# Mutations at a nanobody interface with an ABM domain-containing protein

The nanobody covered a surface of its target, an ABM domain-containing protein, where helices lie beside a β-strand. The helices presented hydrophobic side chains among polar ones, and the strand offered backbone hydrogen-bonding groups and acidic residues. All structures and binding effects described here were predicted by computation, and none was measured.

Target sequence: MTVPVVAIFVSKPGKEETLEQLFRGVIEKTHAEEGCIIYQLNRDSENPRRFVWTEEWESRDLLQKHLQSAHIIHLFSELPKYIETSDVMVLDKLAGGQAK

Starting nanobody: QVQLVESGGGLVQPGGSLRLSCAASGFSSDFGLGRTLGWFRQAPGQGLEAVAAIIGAIDRTYYADSVKGRFTISRDNSKNTLYLQMNSLRAEDTAVYYCAAQRNIIFDDIRSIDYWGQGTLVTVSS

Residues are numbered sequentially along each chain, not by an antibody scheme. All mutations were in the binder, and each mutant was compared with the incumbent, the best design up to that point.

## CDR1 and the CDR3 contacts with the strand

The first mutant combined D30->N, at a CDR1 position with no persistent contact, and R103->F in CDR3, where the arginine lay against target D87 and M89 and formed a salt bridge with D87. It was a poorer predicted binder than the starting design. The model could not place it reliably on the target. Loss of the charge pair was a plausible cause, although the two mutations were not separated.

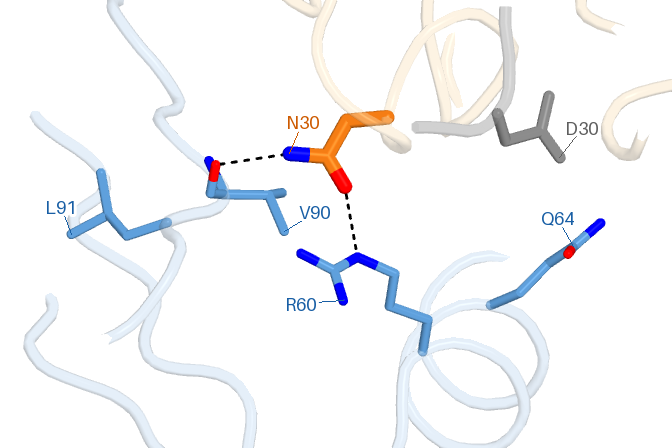
D30->N near target R60, Q64 and V90, with the old side chain in gray, the new one in orange and target residues in blue. Each close-up shows one of several predicted models, with close polar atoms joined by dashes; a bond that most other predictions lack is treated as absent in the text.

G34->R, N104->P and I105->V came next. Binder G34 grazed target V88, N104 hydrogen-bonded to target S86, and I105 contacted target F76, L79 and I83 while its backbone bonded to S86. The predicted effect was negative, and no dependable binding geometry emerged. Proline lacks the hydrogen-bond donors of asparagine, valine has less reach than isoleucine, and arginine needs far more room than glycine, so any of the three could have contributed.

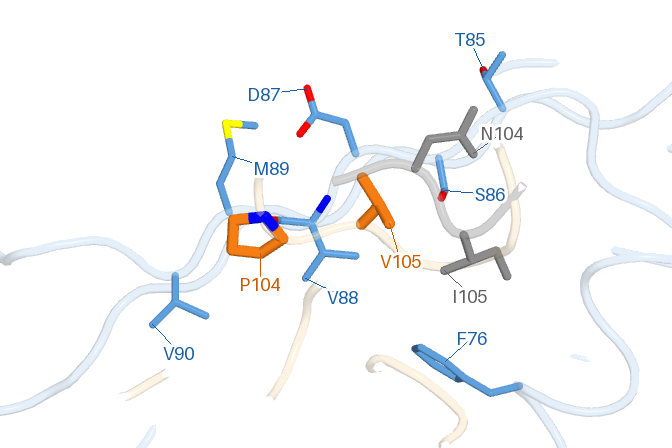
I105->V and N104->P, overlaid on the earlier design's pose, with target F76 and T85 through V90.

## CDR2 and the helical face

I58->V shortened a CDR2 side chain that rested on target I73 and F76, while I106->L reshaped a CDR3 side chain on target P80 and I83. This mutant outperformed the starting design in silico by a wide margin and became the incumbent. V58 now met target L67 and F76, L106 kept the same partners, and binder L33 gained contact with target R60. Both mutations preserved hydrophobic character, suggesting a better fit of shape, though neither could be credited alone.

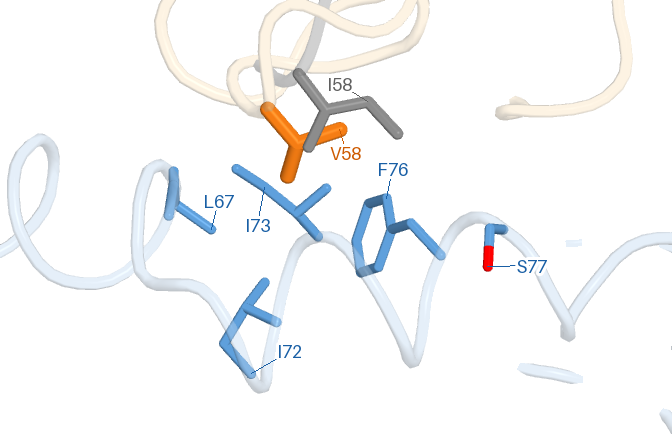
I58->V among target L67, I72, I73, F76 and S77.

The next mutant carried V58->F, R60->Y and L106->I. In the incumbent, V58 touched target L67 and F76, binder R60 touched target F76 and S77, and L106 touched target P80 and I83. The combination was predicted to destabilize the complex. F58 retained only F76 and Y60 only S77, whereas I106 kept both partners; binder L33 also lost target R60 and L63. Two aromatic rings in CDR2 may have shifted how the nanobody sat.

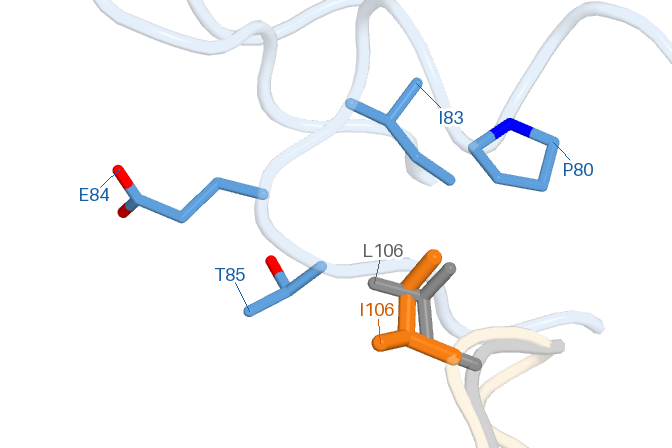
L106->I beside target P80, I83, E84 and T85.

S28->T altered a CDR1 serine that hydrogen-bonded to target R60, and V58->A trimmed the valine lying on target L67 and F76. By the model, this mutant was much less likely to bind. T28 only brushed target R60 and D92, and A58 made marginal contact with target Q68. Alanine was probably too small to cover the hydrophobic patch, and the lost hydrogen bond may have added to the cost.

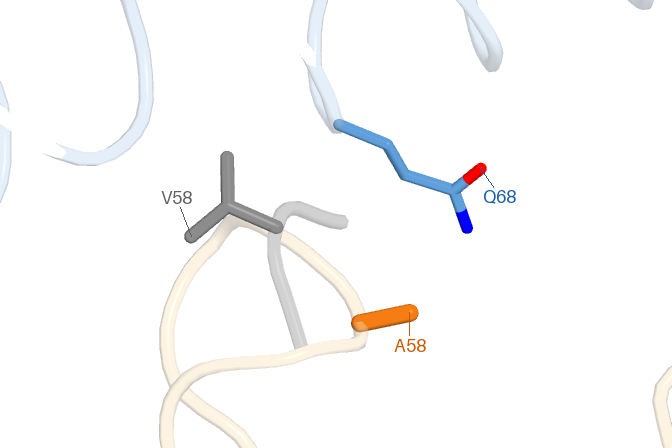
V58->A near target Q68, with the old binder overlaid on the new pose.

## CDR3 and the charged edge of CDR1

D30->G, A57->G and R103->L were introduced together. In this incumbent, D30 formed a salt bridge with target R60, A57 lightly touched target L67 and Q68, and R103 paired with target D87 while contacting M89. The predicted effect was strongly negative, with no reliable placement on the target. Removing two salt bridges at once was a likely reason, and the glycines may also have loosened their loops.

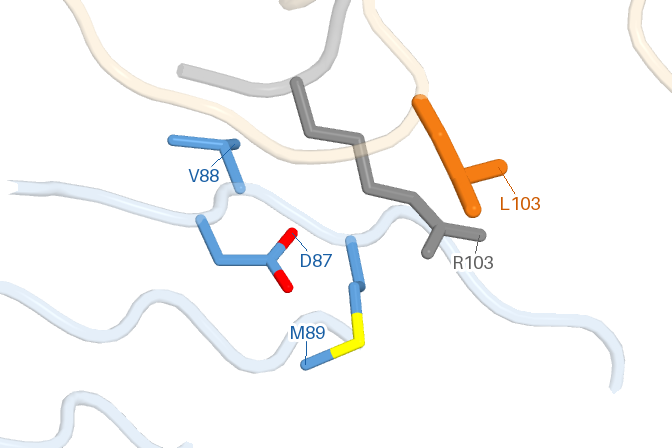
R103->L, overlaid on the earlier design's pose, with target D87, V88 and M89.

D30->Q replaced the same partner of target R60 and was paired with I105->L, where isoleucine contacted target L79 and I83 and made a backbone hydrogen bond to S86. The mutant was a far poorer predicted binder, and its bound position was uncertain. Glutamine cannot supply a negative charge, and leucine branches differently from isoleucine. Either difference might have mattered.

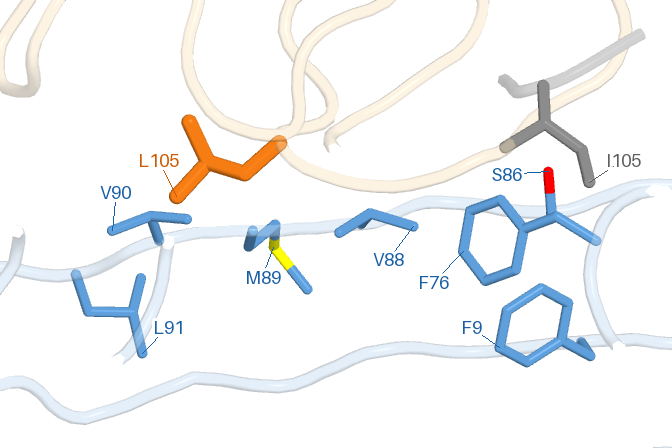
I105->L, overlaid on the earlier design's pose, with target residues including F9, F76, S86 and V88.

Q102->T changed a single CDR3 residue that had no sustained contact with the target. It was predicted to stabilize the complex and was carried forward. T102 made no sustained contact either, so the contacts did not explain the gain. An effect on loop conformation was one possibility.

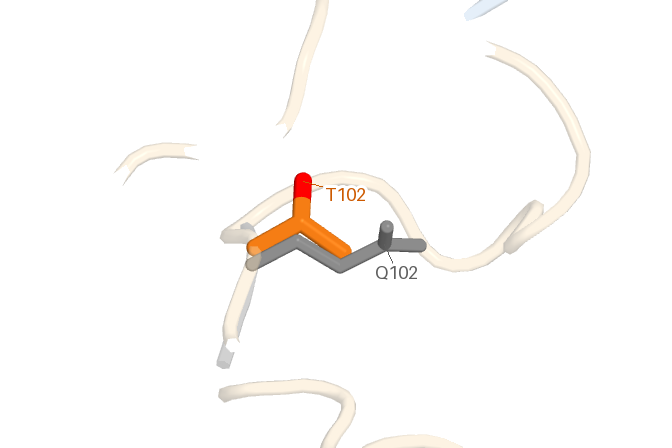
Q102->T, with no target residue close enough to be drawn.

## Contacts across the three loops

S29->D, R60->L and N104->D placed one mutation in each CDR. Binder S29 had grazed target R60, binder R60 had rested on target S77, and N104 had hydrogen-bonded to target T85 and S86. The mutant was a better predicted binder and replaced the incumbent. D29 formed a salt bridge with target R60, L60 spread over target I73, F76 and S77, and binder I55 gained contact with F76. D104 kept the bonds to S86 but not T85. The new charge pair and broader hydrophobic coverage were both plausible sources of the gain.

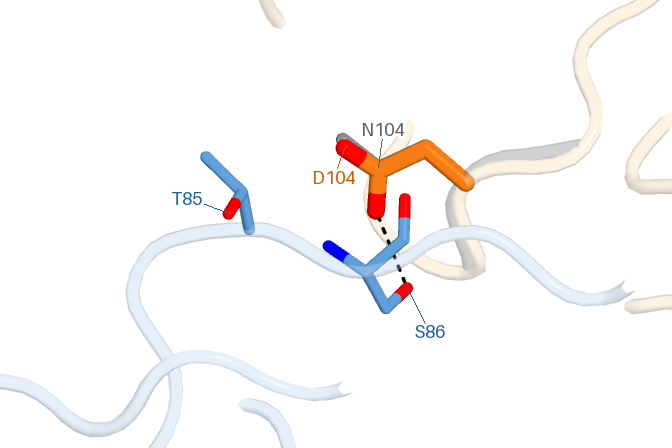
N104->D beside target T85 and S86.

D29->G, L33->Y and D104->Y followed. D29 had paired with target R60, L33 had contacted target R60, Q64 and V90, and D104 had hydrogen-bonded to target S86. This mutant underperformed severely in silico, and the model found no trustworthy arrangement for the complex. Glycine could not keep the salt bridge, and the tyrosines may have been too bulky for their sites.

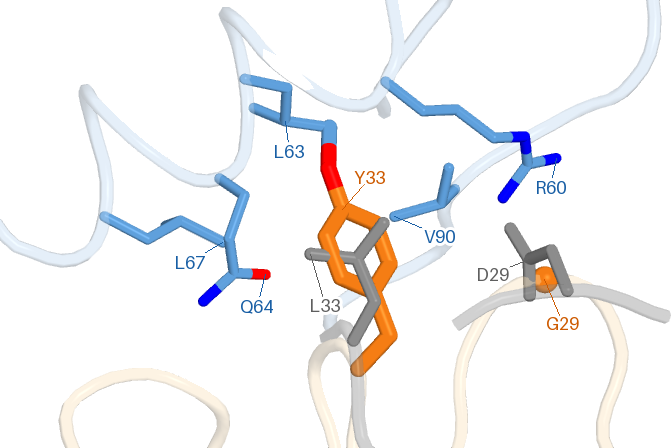
L33->Y and D29->G with target R60, L63, Q64, L67 and V90.

D29->I substituted a hydrophobic residue for the partner of target R60, while A57->L enlarged a CDR2 side chain that touched target L67. The pair made binding less likely, by the model. L57 reached target V88 as well as L67, but I29 held no lasting contact and binder L33 lost target V90. The added packing apparently did not make up for these losses.

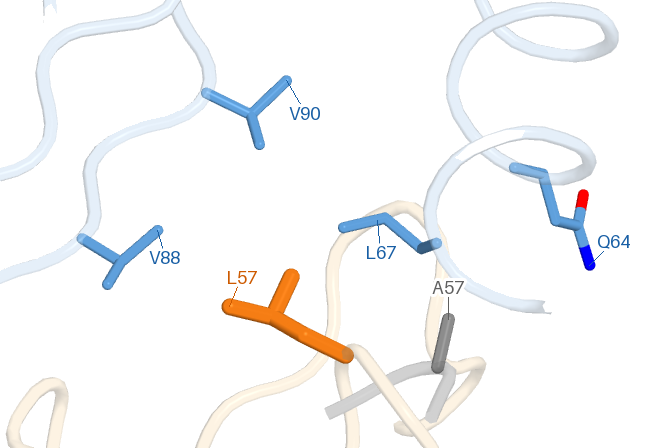
A57->L with target Q64, L67, V88 and V90.

G34->A added a methyl group in CDR1, where glycine had only skimmed target L67, V88 and V90. The predicted effect was positive, and the mutation was retained. A34 itself still made only light contact with V88 and V90, but neighboring binder L33 gained packing against target L67. Alanine may have restrained the loop in a shape that positioned this leucine.

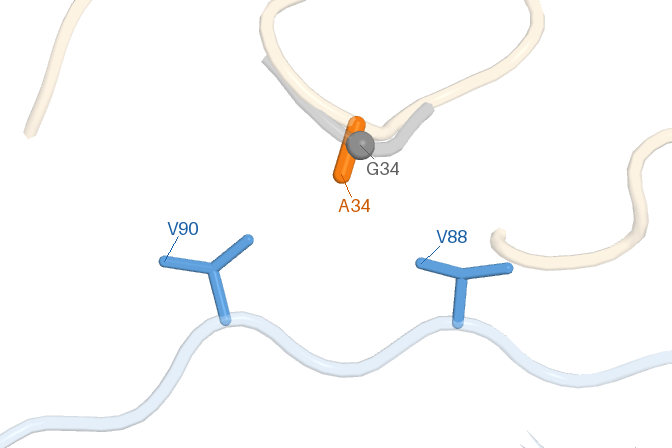
G34->A next to target V88 and V90.

## Polar positions and their neighbors in CDR1 and CDR3

D109->N neutralized a CDR3 residue that had no regular contact with the target. Predicted binding was essentially unchanged, and the incumbent kept D109. N109 was likewise unengaged, suggesting that this charge mattered little to the interface.

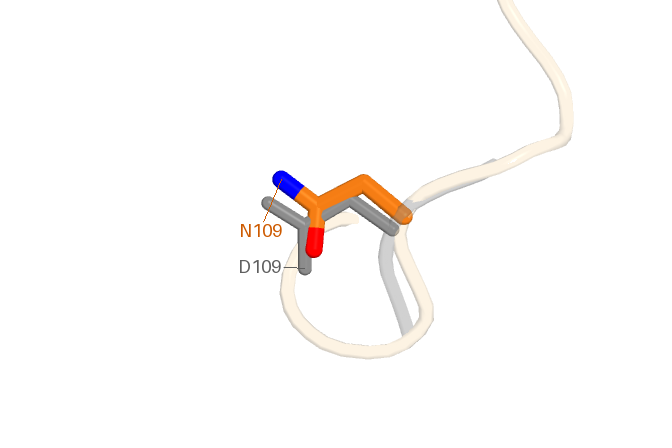
D109->N, with no target residue within drawing range.

S28->G and D30->G removed two CDR1 side chains. By this stage S28 had no persistent contact, and D30 only brushed target Q64. The double mutant underperformed the incumbent in silico. Neither glycine engaged the target, and binder D29 lost its packing against target R60, perhaps because the loop became more flexible.

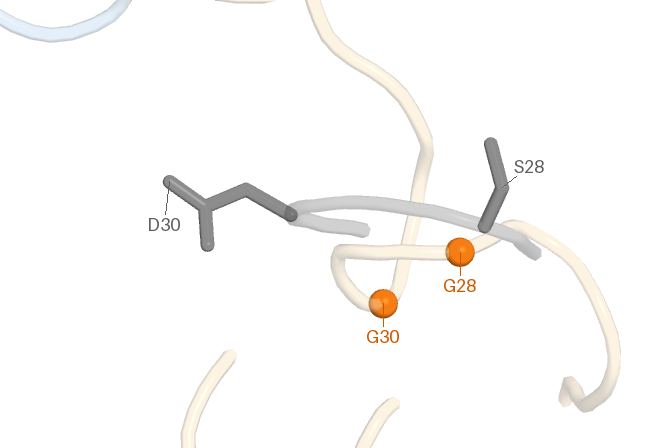
D30->G and S28->G, with the old binder overlaid on the new pose and no target residue close enough to be drawn.

D30->G was then tested alone, again removing the side chain that grazed target Q64. It was predicted to destabilize the complex. G30 made no lasting contact, binder D29 again lost packing against target R60, and binder L33 exchanged target L67 for L63. D30 therefore seemed to help position its neighbors despite making little contact itself.

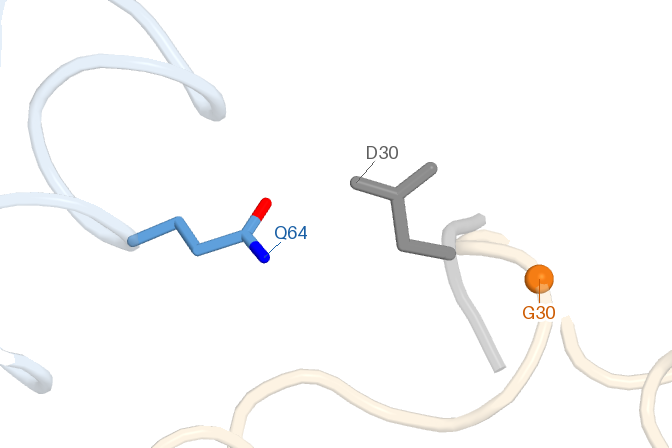
D30->G near target Q64.

D104->E lengthened the side chain that hydrogen-bonded to target S86, and L106->V shortened the one lying on target P80 and I83. The result was a much poorer predicted binder. E104 kept the S86 bonds and added contact with target T85, but V106 lost I83. In CDR1, D29 lost its salt bridge and packing with target R60, and L33 lost target L67. Altered side-chain lengths in CDR3 may thus have shifted the whole nanobody.

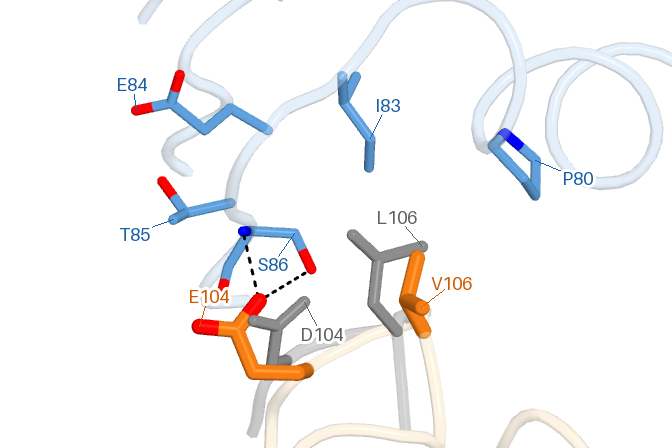
D104->E and L106->V with target P80 and I83 through S86.

## The assembled interface

The best design carried S29->D, G34->A, I58->V, R60->L, Q102->T, N104->D and I106->L. It was a far better predicted binder than the starting nanobody, and its interface was modelled with confidence.

Final sequence: QVQLVESGGGLVQPGGSLRLSCAASGFSDDFGLARTLGWFRQAPGQGLEAVAAIIGAVDLTYYADSVKGRFTISRDNSKNTLYLQMNSLRAEDTAVYYCAATRDILFDDIRSIDYWGQGTLVTVSS

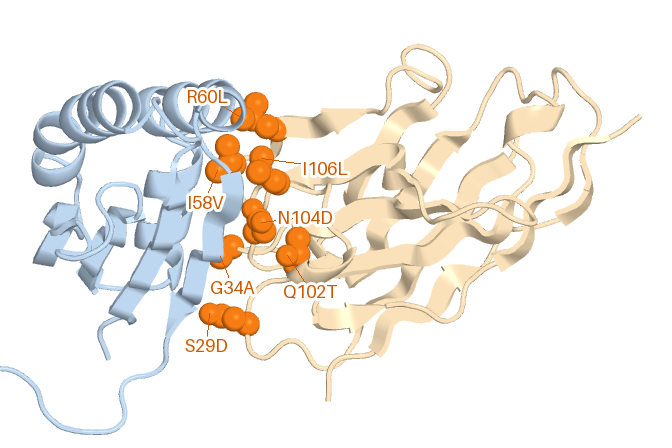
The final complex, with the target in pale blue, the binder in pale orange and side chains that differ from the start as orange spheres.

On the target's helical face, the predictions favored medium-sized aliphatic side chains. Binder L33, I55, V58 and L60 together covered target L67, I73 and F76, while binder I105 and L106 extended that coverage to target L79, P80 and I83. Along the strand, they favored a short hydrogen-bonding residue at binder position 104 facing target S86, and binder R103, which paired with target D87 and made a backbone hydrogen bond to target V88. In CDR1, the preferred arrangement set D29 against target R60, with D30 and A34 apparently supporting the loop. Binder T102 was also favored, without direct contact.

The predictions disfavored glycine at binder position 30, as well as mutants that removed the charges at 29 or 103, put aromatic rings at 33, 58, 60 or 104, replaced I105, or shrank V58 or L106. Apart from glycine at 30, these cautions came from combined mutations and are less certain for any single position.